How do you grip a surface that mixes exposed charges with small greasy patches? That is the problem posed by this site on a suppressor of fused domain protein from Nocardia: a binder has to cover hydrophobic side chains while finding partners for the polar groups beside them. Here the binder is an antibody Fv. All the structures and changes in binding below come from computation, not experiment.

Target: MTTGVRSQNLTTDLPQEFVVSALPDQRDEAAYLLHVVADRVVVGGRGYEYGRGYINIEPLIPGSGIEFLLAWTHPYTEEGFDLYRDEHDEPALRYITLIPATRAEFEFARDRDDPLPLLELWESHETHLLDIYRSSAV

Starting Fv: VH: EVKLVESGGGLVKPGGSLKLSCAASGFTFSGSSSSWVRQTPEKRLEWVATIYSRLRPLYSLDSVKGRFTFFRDNARNTLYLQMSSLRSEDTAMYFCSRKDTEDYFVYWGQGTLVTVSS VL: DVLMTQTPLSLPVGLGDQASISCRSSQSLDNEYFSAKLEWYLQKPGQSPKLLIYKASNRASGVPDRFSGSGSGTDFTLKISRVEAEDLGVYYCFQSDVGLSTFGGGTKLEIK

A model of the two together, with the target as the first chain:
């Protein structure tokens, strides 16, 4: 299940819409994660660039290991999903997918000073990124 | 030894097609990203596309969208670039490139020349 | 797309001189958790580009310490403290932080 909330009046060069994709029976979890970021963006007035995110001091969803939301392109959609163009073929809206991650996964990326090794780890382990209750890849 | 070898370049008329290959040896592409980069006659470098699996963004240069198809064959350890509807502005030396984020090495092939001319 | 603007386009120097090359991005490359992916490449005639500096300030393996990179946000600089003949060629800055990765237009370092 994919859900999104559009945010405007940001410091970024385009309006952003935040997207969370999760398993069909995790709709409430996905909506909650989305609103955590949307509330921060509305209050702060700053959007996210890819590779940024939000880290919490404890799990965002009870019973999960999810403490980090990585802003990235959508891992399962085709090229073009992440950038909407208007009727004149001009960029008009950027989709920011929030990928739920564990504390250990965040630390893995931070220790390497780069989110790319984490994305490569997820691919090599075939991590089920839609499952908010998944085990950590590290 | 890690090696990238591009092939498939040549002279083609506008509107024509070419298929470029980048064969790798000394490592496997599995689980990594790779890129096509071109250098124009004016020596400008343009990042044409990054080839990702499902967990990584795929970006390509706007001017080639709908005309170039990018893909990776992990079994053959080869990248492919299928070009169609070629224009004179596509004339360039085409490189494949791979960055090893663990060791921070960047590998480039020697390039293959594509010339689009009437 | 992020536009990367290099200055100067051509930089004549004498051997042993200091050289300085500027790169400005159209968007900030700053990140809360990770260093900017700002790189510098040197391309000598007939060769593929070679990585000199990664993450704005780190020298790649085998790169002499006369090369240094600095900067953040939108403004980045490559310096060569004492130019040698082997340093001649075209220098490119490069970002892979936002959207499609993009190169600067290049700076040709050449002997006066």
């Amino acid at each position: 299940m994919t859900t999104g909330v559009r945010s405007q009046n940001l410091t970024t060069d385009l309006p952003q819409e935040f997207v969370v994709s999760a398993l069909p029976d995790q709709r409430d979890e996905a909506a909650y994660l989305l609103h955590v970021v949307a509330d921060r963006v509305v209050v702060g007035g700053r959007g996210y660039e890819y590779g940024r995110g939000y880290i919490n001091i404890e799990p965002l969803i009870p019973g999960s290991g999810i403490e980090f939301l990585l802003a990235w392109t959508h891992p399962y959609t085709e090229e073009g999903f992440d950038l909407y163009r208007d009727e004149h073929d001009e960029p008009a809206l950027r989709y920011i997918t929030l990928i739920p991650a564990t504390r250990a996964e965040f630390e893995f990326a931070r220790d390497r000073d780069d989110p790319l090794p984490l994305l490569e780890l997820w691919e090599s382990h075939e991590t089920h990124l839609l499952d908010i209750y998944r085990s950590s890849a590290v | 030894e890690v090696k990238l070898v591009e092939s498939g370049g040549g002279l083609v008329k506008p509107g024509g097609s070419l298929k470029l290959s980048c064969a790798a040896s000394g490592f496997t592409f599995s689980g990594s990203s790779s890129s096509w980069v071109r250098q124009t006659p004016e020596k400008r470098l343009e990042w044409v596309a990054t080839i990702y699996s499902r967990l990584r963004p795929l970006y390509s240069l706007d001017s080639v969208k709908g005309r170039f198809t990018f893909f990776r064959d992990n079994a053959r350890n080869t990248l492919y670039l299928q070009m169609s509807s070629l224009r004179s502005e596509d004339t360039a030396m085409y490189f494949c490139s791979r960055k090893d984020t663990e060791d921070y090495f960047v590998y480039w092939g020697q390039g293959t020349l594509v010339t689009v001319s009437s | 797309d992020v536009l990367m603007t290099q200055t100067p386009l051509s930089l004549p120097v004498g051997l042993g001189d200091q050289a300085s090359i500027s790169c400005r991005s159209s968007q900030s490359l700053d990140n809360e958790y990770f260093s900017a992916k700002l790189e510098w490449y040197l391309q000598k005639p007939g060769q593929s580009p070679k990585l000199l500096i990664y993450k704005a300030s780190n020298r790649a393996s085998g790169v002499p310490d006369r090369f240094s990179g600095s900067g953040s946000g939108t403004d980045f600089t490559l310096k060569i403290s004492r130019v040698e003949a082997e340093d001649l060629g075209v220098y490119y800055c490069f970002q892979s932080d936002v959207g499609l990765s993009t190169f600067g237009g290049g700076t040709k370092l050449e002997i006066k």

Numbering runs sequentially along each chain. Binder residues carry a VH or VL label, and unlabelled residues belong to the target. At the start, CDR-H2 lies against the helix bearing L116, L119, E120 and E123, while CDR-L1 reaches from G53 and I55 across to D113 and D114. Each mutant is built on the running best and compared with it.

VH S53H leaves the predicted hold on the target about as it was. Like serine, histidine at this CDR-H2 position hydrogen-bonds to E123 and packs against it. Nearby, VH Y52 picks up W72 while VH L55 loses W122, E123 and L129. It looks like an even trade, and the starting design stays the running best.

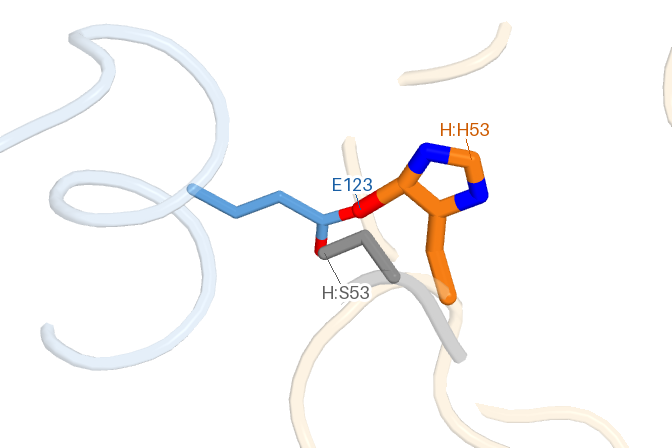
VH S53H beside target E123, with the old side chain in gray, the new one in orange and the target in blue. In every panel, a dashed line is a polar contact in that particular model; the text follows the consensus of the predictions, so the two can differ.

VH P57K vs. the running best, in predicted binding: advantage to the mutant. The CDR-H2 proline rests on W72, whereas lysine hydrogen-bonds to the H74 backbone and forms a salt bridge with D82. A long side chain with a charged tip plausibly suits this polar stretch better. The pose also shifts, bringing VL D1 to D13 and VL N31 to the G51 backbone, so the benefit may not all be local. This becomes the running best.

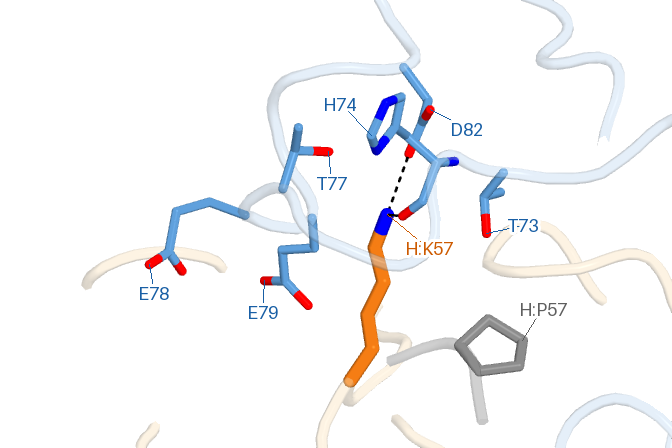
VH P57K with target T73, H74, T77, E78, E79 and D82, the old binder laid onto the new pose.

Let's talk about VL S35V. It is predicted to hurt binding badly. This CDR-L1 serine hydrogen-bonds to D113 through both its backbone and its hydroxyl, while valine only grazes that residue. The pose shifts and CDR-H2 rearranges on the helix. Losing a small polar partner for the carboxylate is the likely cause, and serine stays.

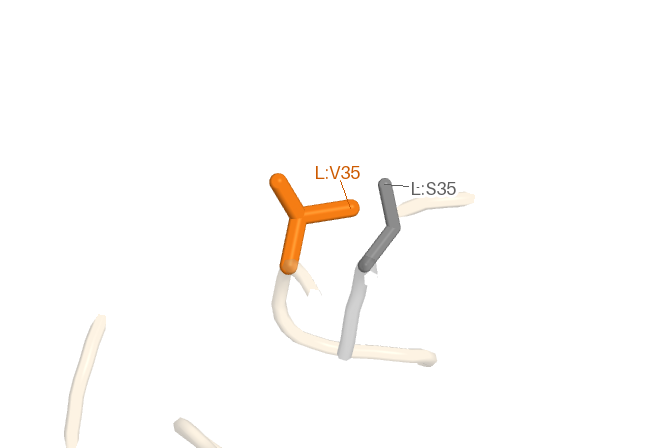
VL S35V, the old binder laid onto the new pose, with no target residue near enough to draw.

VL K37G with VL D97E, applied to this binder, yields a much looser predicted binder. VL K37 in CDR-L1 makes a salt bridge with D114 that glycine cannot replace. VL D97 in CDR-L3 sits near the like-charged E49, and glutamate keeps that negative charge. The mutant has no reliable modelled pose, and the blame cannot be divided between the mutations. Neither is kept.

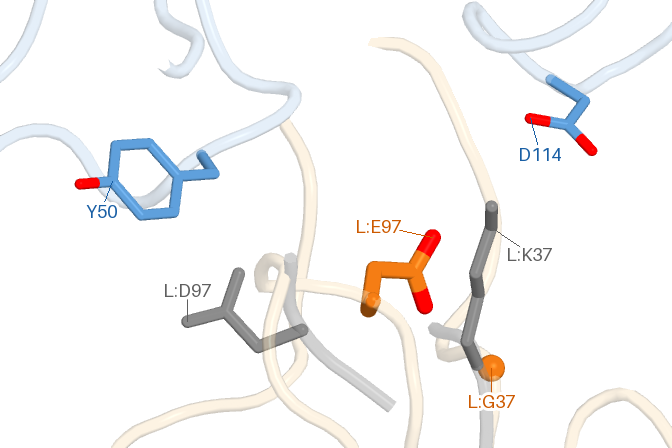
VL D97E and VL K37G with target Y50 and D114, the mutant laid onto the earlier design's pose.

Status of VL S35D: predicted affinity diminished versus the running best. Aspartate keeps the backbone hydrogen bond to D113 and packs against it, but puts a negative charge where the serine hydroxyl donates a hydrogen bond. The pose shifts again. The retained backbone bond may explain why the loss is smaller than with valine, but the mutation is still dropped.

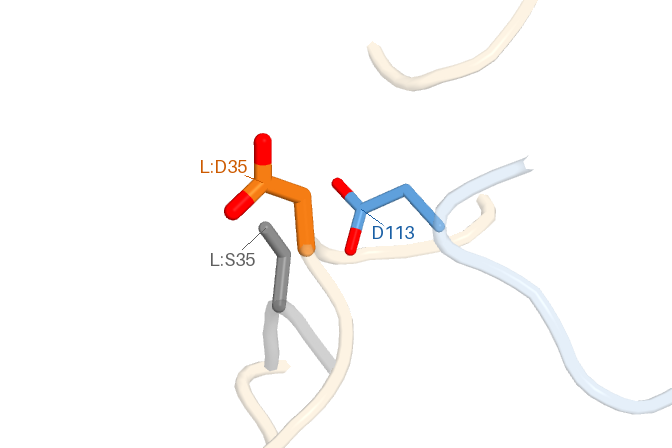
VL S35D next to target D113.

The model suggests that VH R54G leaves affinity about where it was. The CDR-H2 arginine packs on E120, while glycine just skims L119, E120 and E123. VH T101 gains packing on L116, which may compensate. Apparently the arginine side chain is dispensable in this design, though with nothing gained it remains.

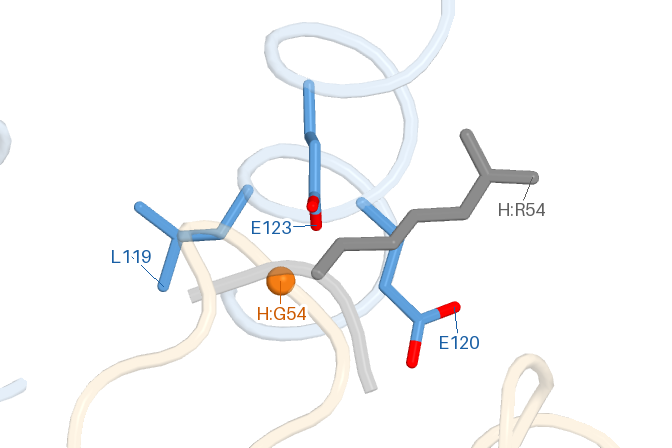
VH R54G with target L119, E120 and E123, the old binder laid onto the new pose.

VH L55F with VL L29V leaves the predicted hold far looser. In CDR-H2, leucine lies along L119, E120 and E123, whereas phenylalanine packs on P75 and E123 and bonds to E123 through its backbone. In CDR-L1, VL L29 only brushes R52, and valine has no lasting contact. The ring may fit the helix poorly, or the shorter valine may unsettle its loop. The pair cannot tell us which, and both are discarded.

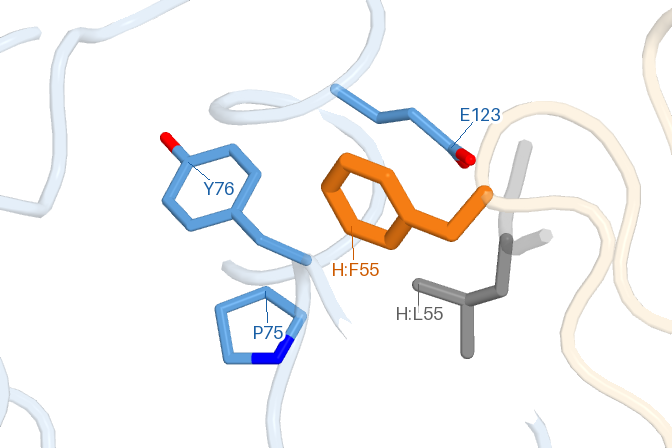
VH L55F with target P75, Y76 and E123, the old binder laid onto the new pose.

VH Y52W vs. the running best, in predicted binding: advantage to the running best. Tyrosine at this CDR-H2 position packs on L116, but tryptophan gives that up and makes only glancing contact with L119, E120 and E123. The larger ring probably cannot settle into the same spot, so tyrosine stays.

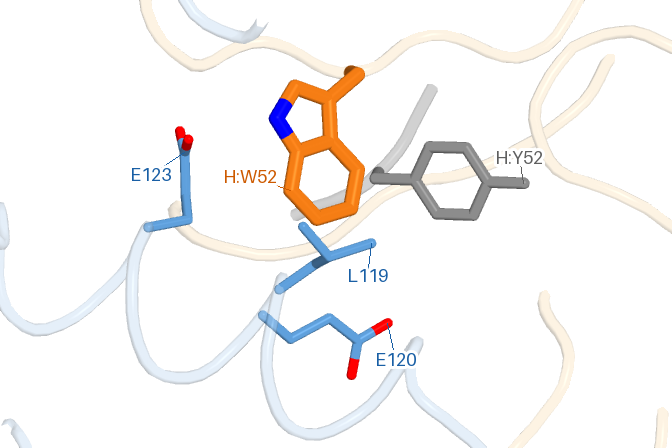
VH Y52W with target L119, E120 and E123, the old binder laid onto the new pose.

Now consider VL Q27H with VL S35H, both in CDR-L1. Together they are predicted to hurt binding severely, and no dependable pose emerges. VL Q27 has only faint contact with T12, D13 and E49, while VL S35 is hydrogen-bonded to D113. The earlier serine replacements make that position the likelier culprit, though this mutant does not isolate it. Neither mutation goes forward.

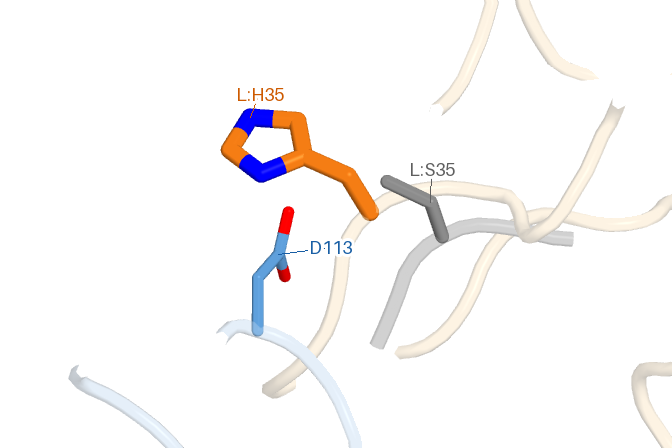
VL S35H next to target D113.

VL S35Y with VL L100H yields a far looser binder in the model, again without a trustworthy pose. VL L100 in CDR-L3 has no persistent target contact to lose. Tyrosine does offer a hydroxyl, but probably holds it too far out to mimic the bond from serine to D113. A contribution from the histidine cannot be excluded, and the pair is dropped.

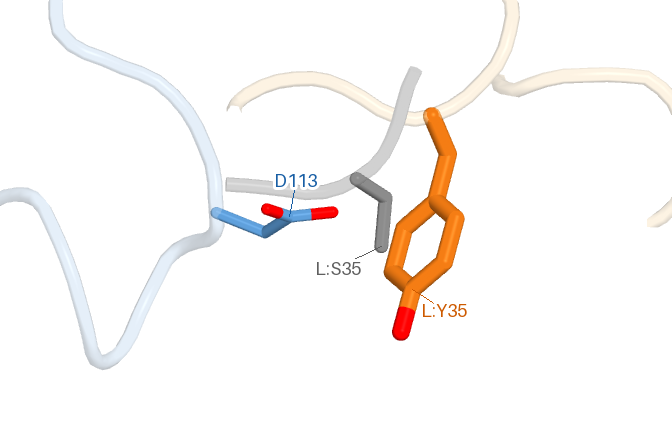
VL S35Y next to target D113.

Status of VL G99T: predicted affinity improved over the running best. Glycine at this CDR-L3 position makes no steady contact, whereas threonine packs on Y50, seemingly filling unused space beside the ring. VH L55 also gains L116, and VH K57 gains P75. The new running best carries VH P57K and VL G99T.

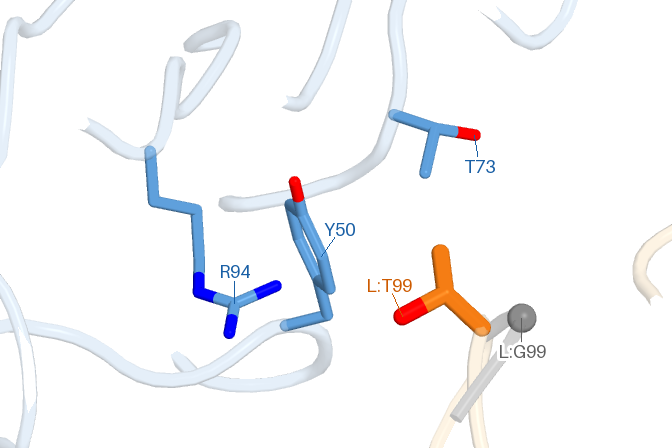
VL G99T with target Y50, T73 and R94.

The model suggests that VH K57I leaves affinity lower than before. By now the lysine hydrogen-bonds to the backbone of H74 and T77 and packs on P75. Isoleucine keeps none of this, and VH L55 loses L116 as well. Like the original proline, isoleucine has no donor to offer those carbonyls, which may be why lysine outperforms both. Lysine is retained.

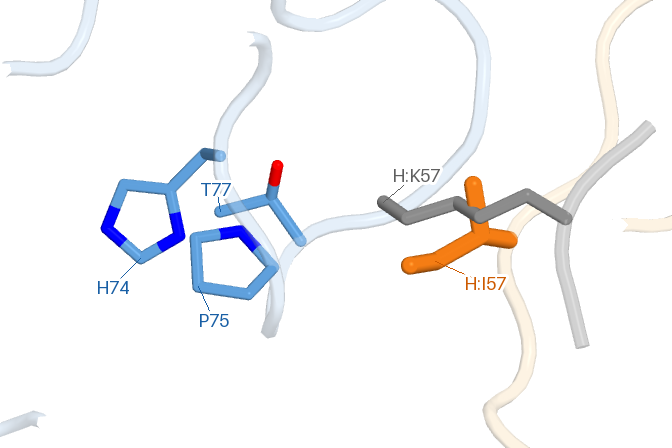
VH K57I with target H74, P75 and T77.

VL V98I leaves the predicted hold essentially unchanged. Both side chains pack from CDR-L3 onto Y50 and W72, and neighbouring VL D97 gains some packing on Y50. The aromatic patch seems to accept the extra carbon without rewarding it, so valine stays.

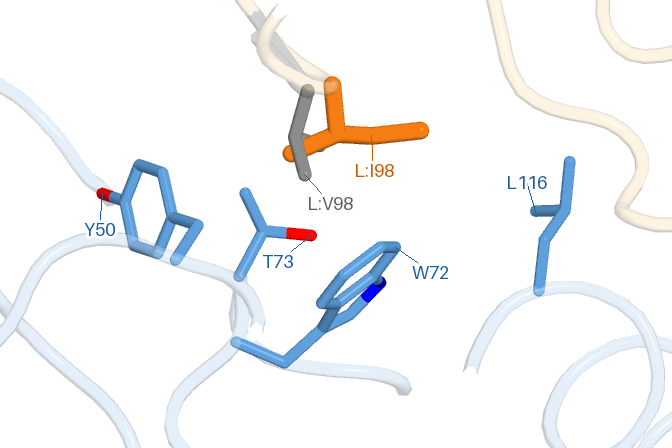
VL V98I with target Y50, W72, T73 and L116.

VL Y33F with VL L100R vs. the running best, in predicted binding: advantage to the mutant. In CDR-L1, phenylalanine gives up tyrosine's hydrogen bond to the I55 backbone. It keeps the packing on G53, I55 and F106 and the backbone bond to R110, and adds F68, a sensible fit for a hydrophobic pocket.

In CDR-L3, arginine replaces an unengaged leucine and forms salt bridges with D13 and E49, although it also lies against the like-charged R94. VL Q27 gains a hydrogen bond to E49. Either mutation could account for the improvement, and both are kept.

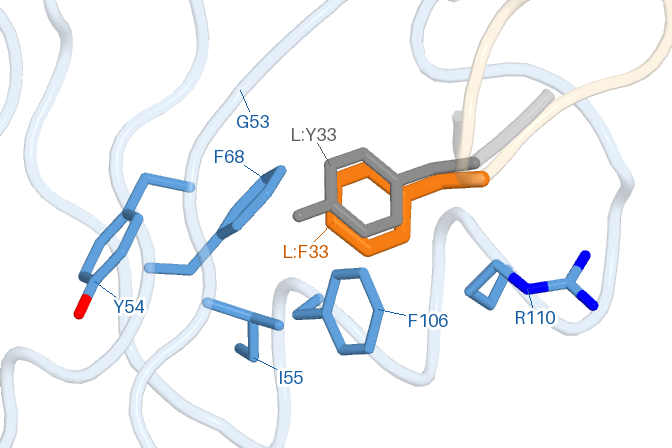
VL Y33F with target G53, Y54, I55, F68, F106 and R110.

The best design overall combines VH P57K with VL Y33F, G99T and L100R. It is predicted to bind far better than the starting Fv, with a confidently modelled interface.

Final Fv: VH: EVKLVESGGGLVKPGGSLKLSCAASGFTFSGSSSSWVRQTPEKRLEWVATIYSRLRKLYSLDSVKGRFTFFRDNARNTLYLQMSSLRSEDTAMYFCSRKDTEDYFVYWGQGTLVTVSS VL: DVLMTQTPLSLPVGLGDQASISCRSSQSLDNEFFSAKLEWYLQKPGQSPKLLIYKASNRASGVPDRFSGSGSGTDFTLKISRVEAEDLGVYYCFQSDVTRSTFGGGTKLEIK

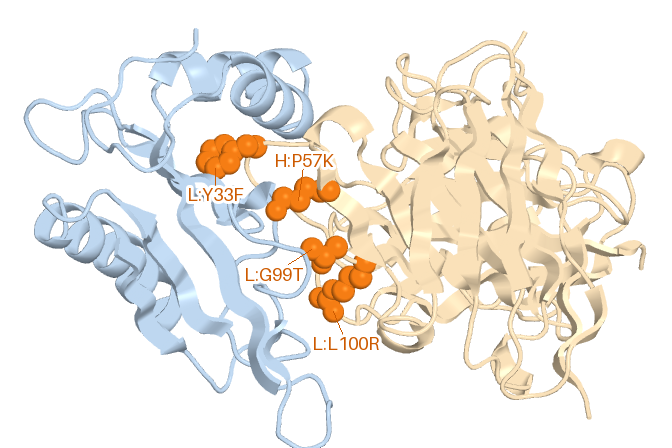
The final complex, with the target in pale blue, the binder in pale orange and side chains that differ from the start as orange spheres.

So what does this target want? At D113 and D114, the predictions favor a small hydrogen-bond donor at VL 35, with lysines at VL 37 and VL 55 supplying counter-charge. Beside them, aromatics at VL 33 and VL 34 cover the I55/F68/F106 pocket and the stretch from A109 to P115. On Y50 and W72, they favor valine or isoleucine at VL 98, with threonine at VL 99 adding to the cover on Y50. Arginine at VL 100 suits D13 and E49, though its benefit is seen only together with VL Y33F.

On the VH side, the predictions favor a long, positive donor at VH 57 for the H74 and T77 backbone, with VH Y52 and VH L55 against the L116 helix. VH 53 and VH 54 tolerate the replacements tried. Avoid hydrophobic, acidic or probably bulky residues at VL 35, nonpolar ones at VH 57 and tryptophan at VH 52. Be wary of enlarging VH L55 or removing VL K37, though those warnings rest on paired mutations.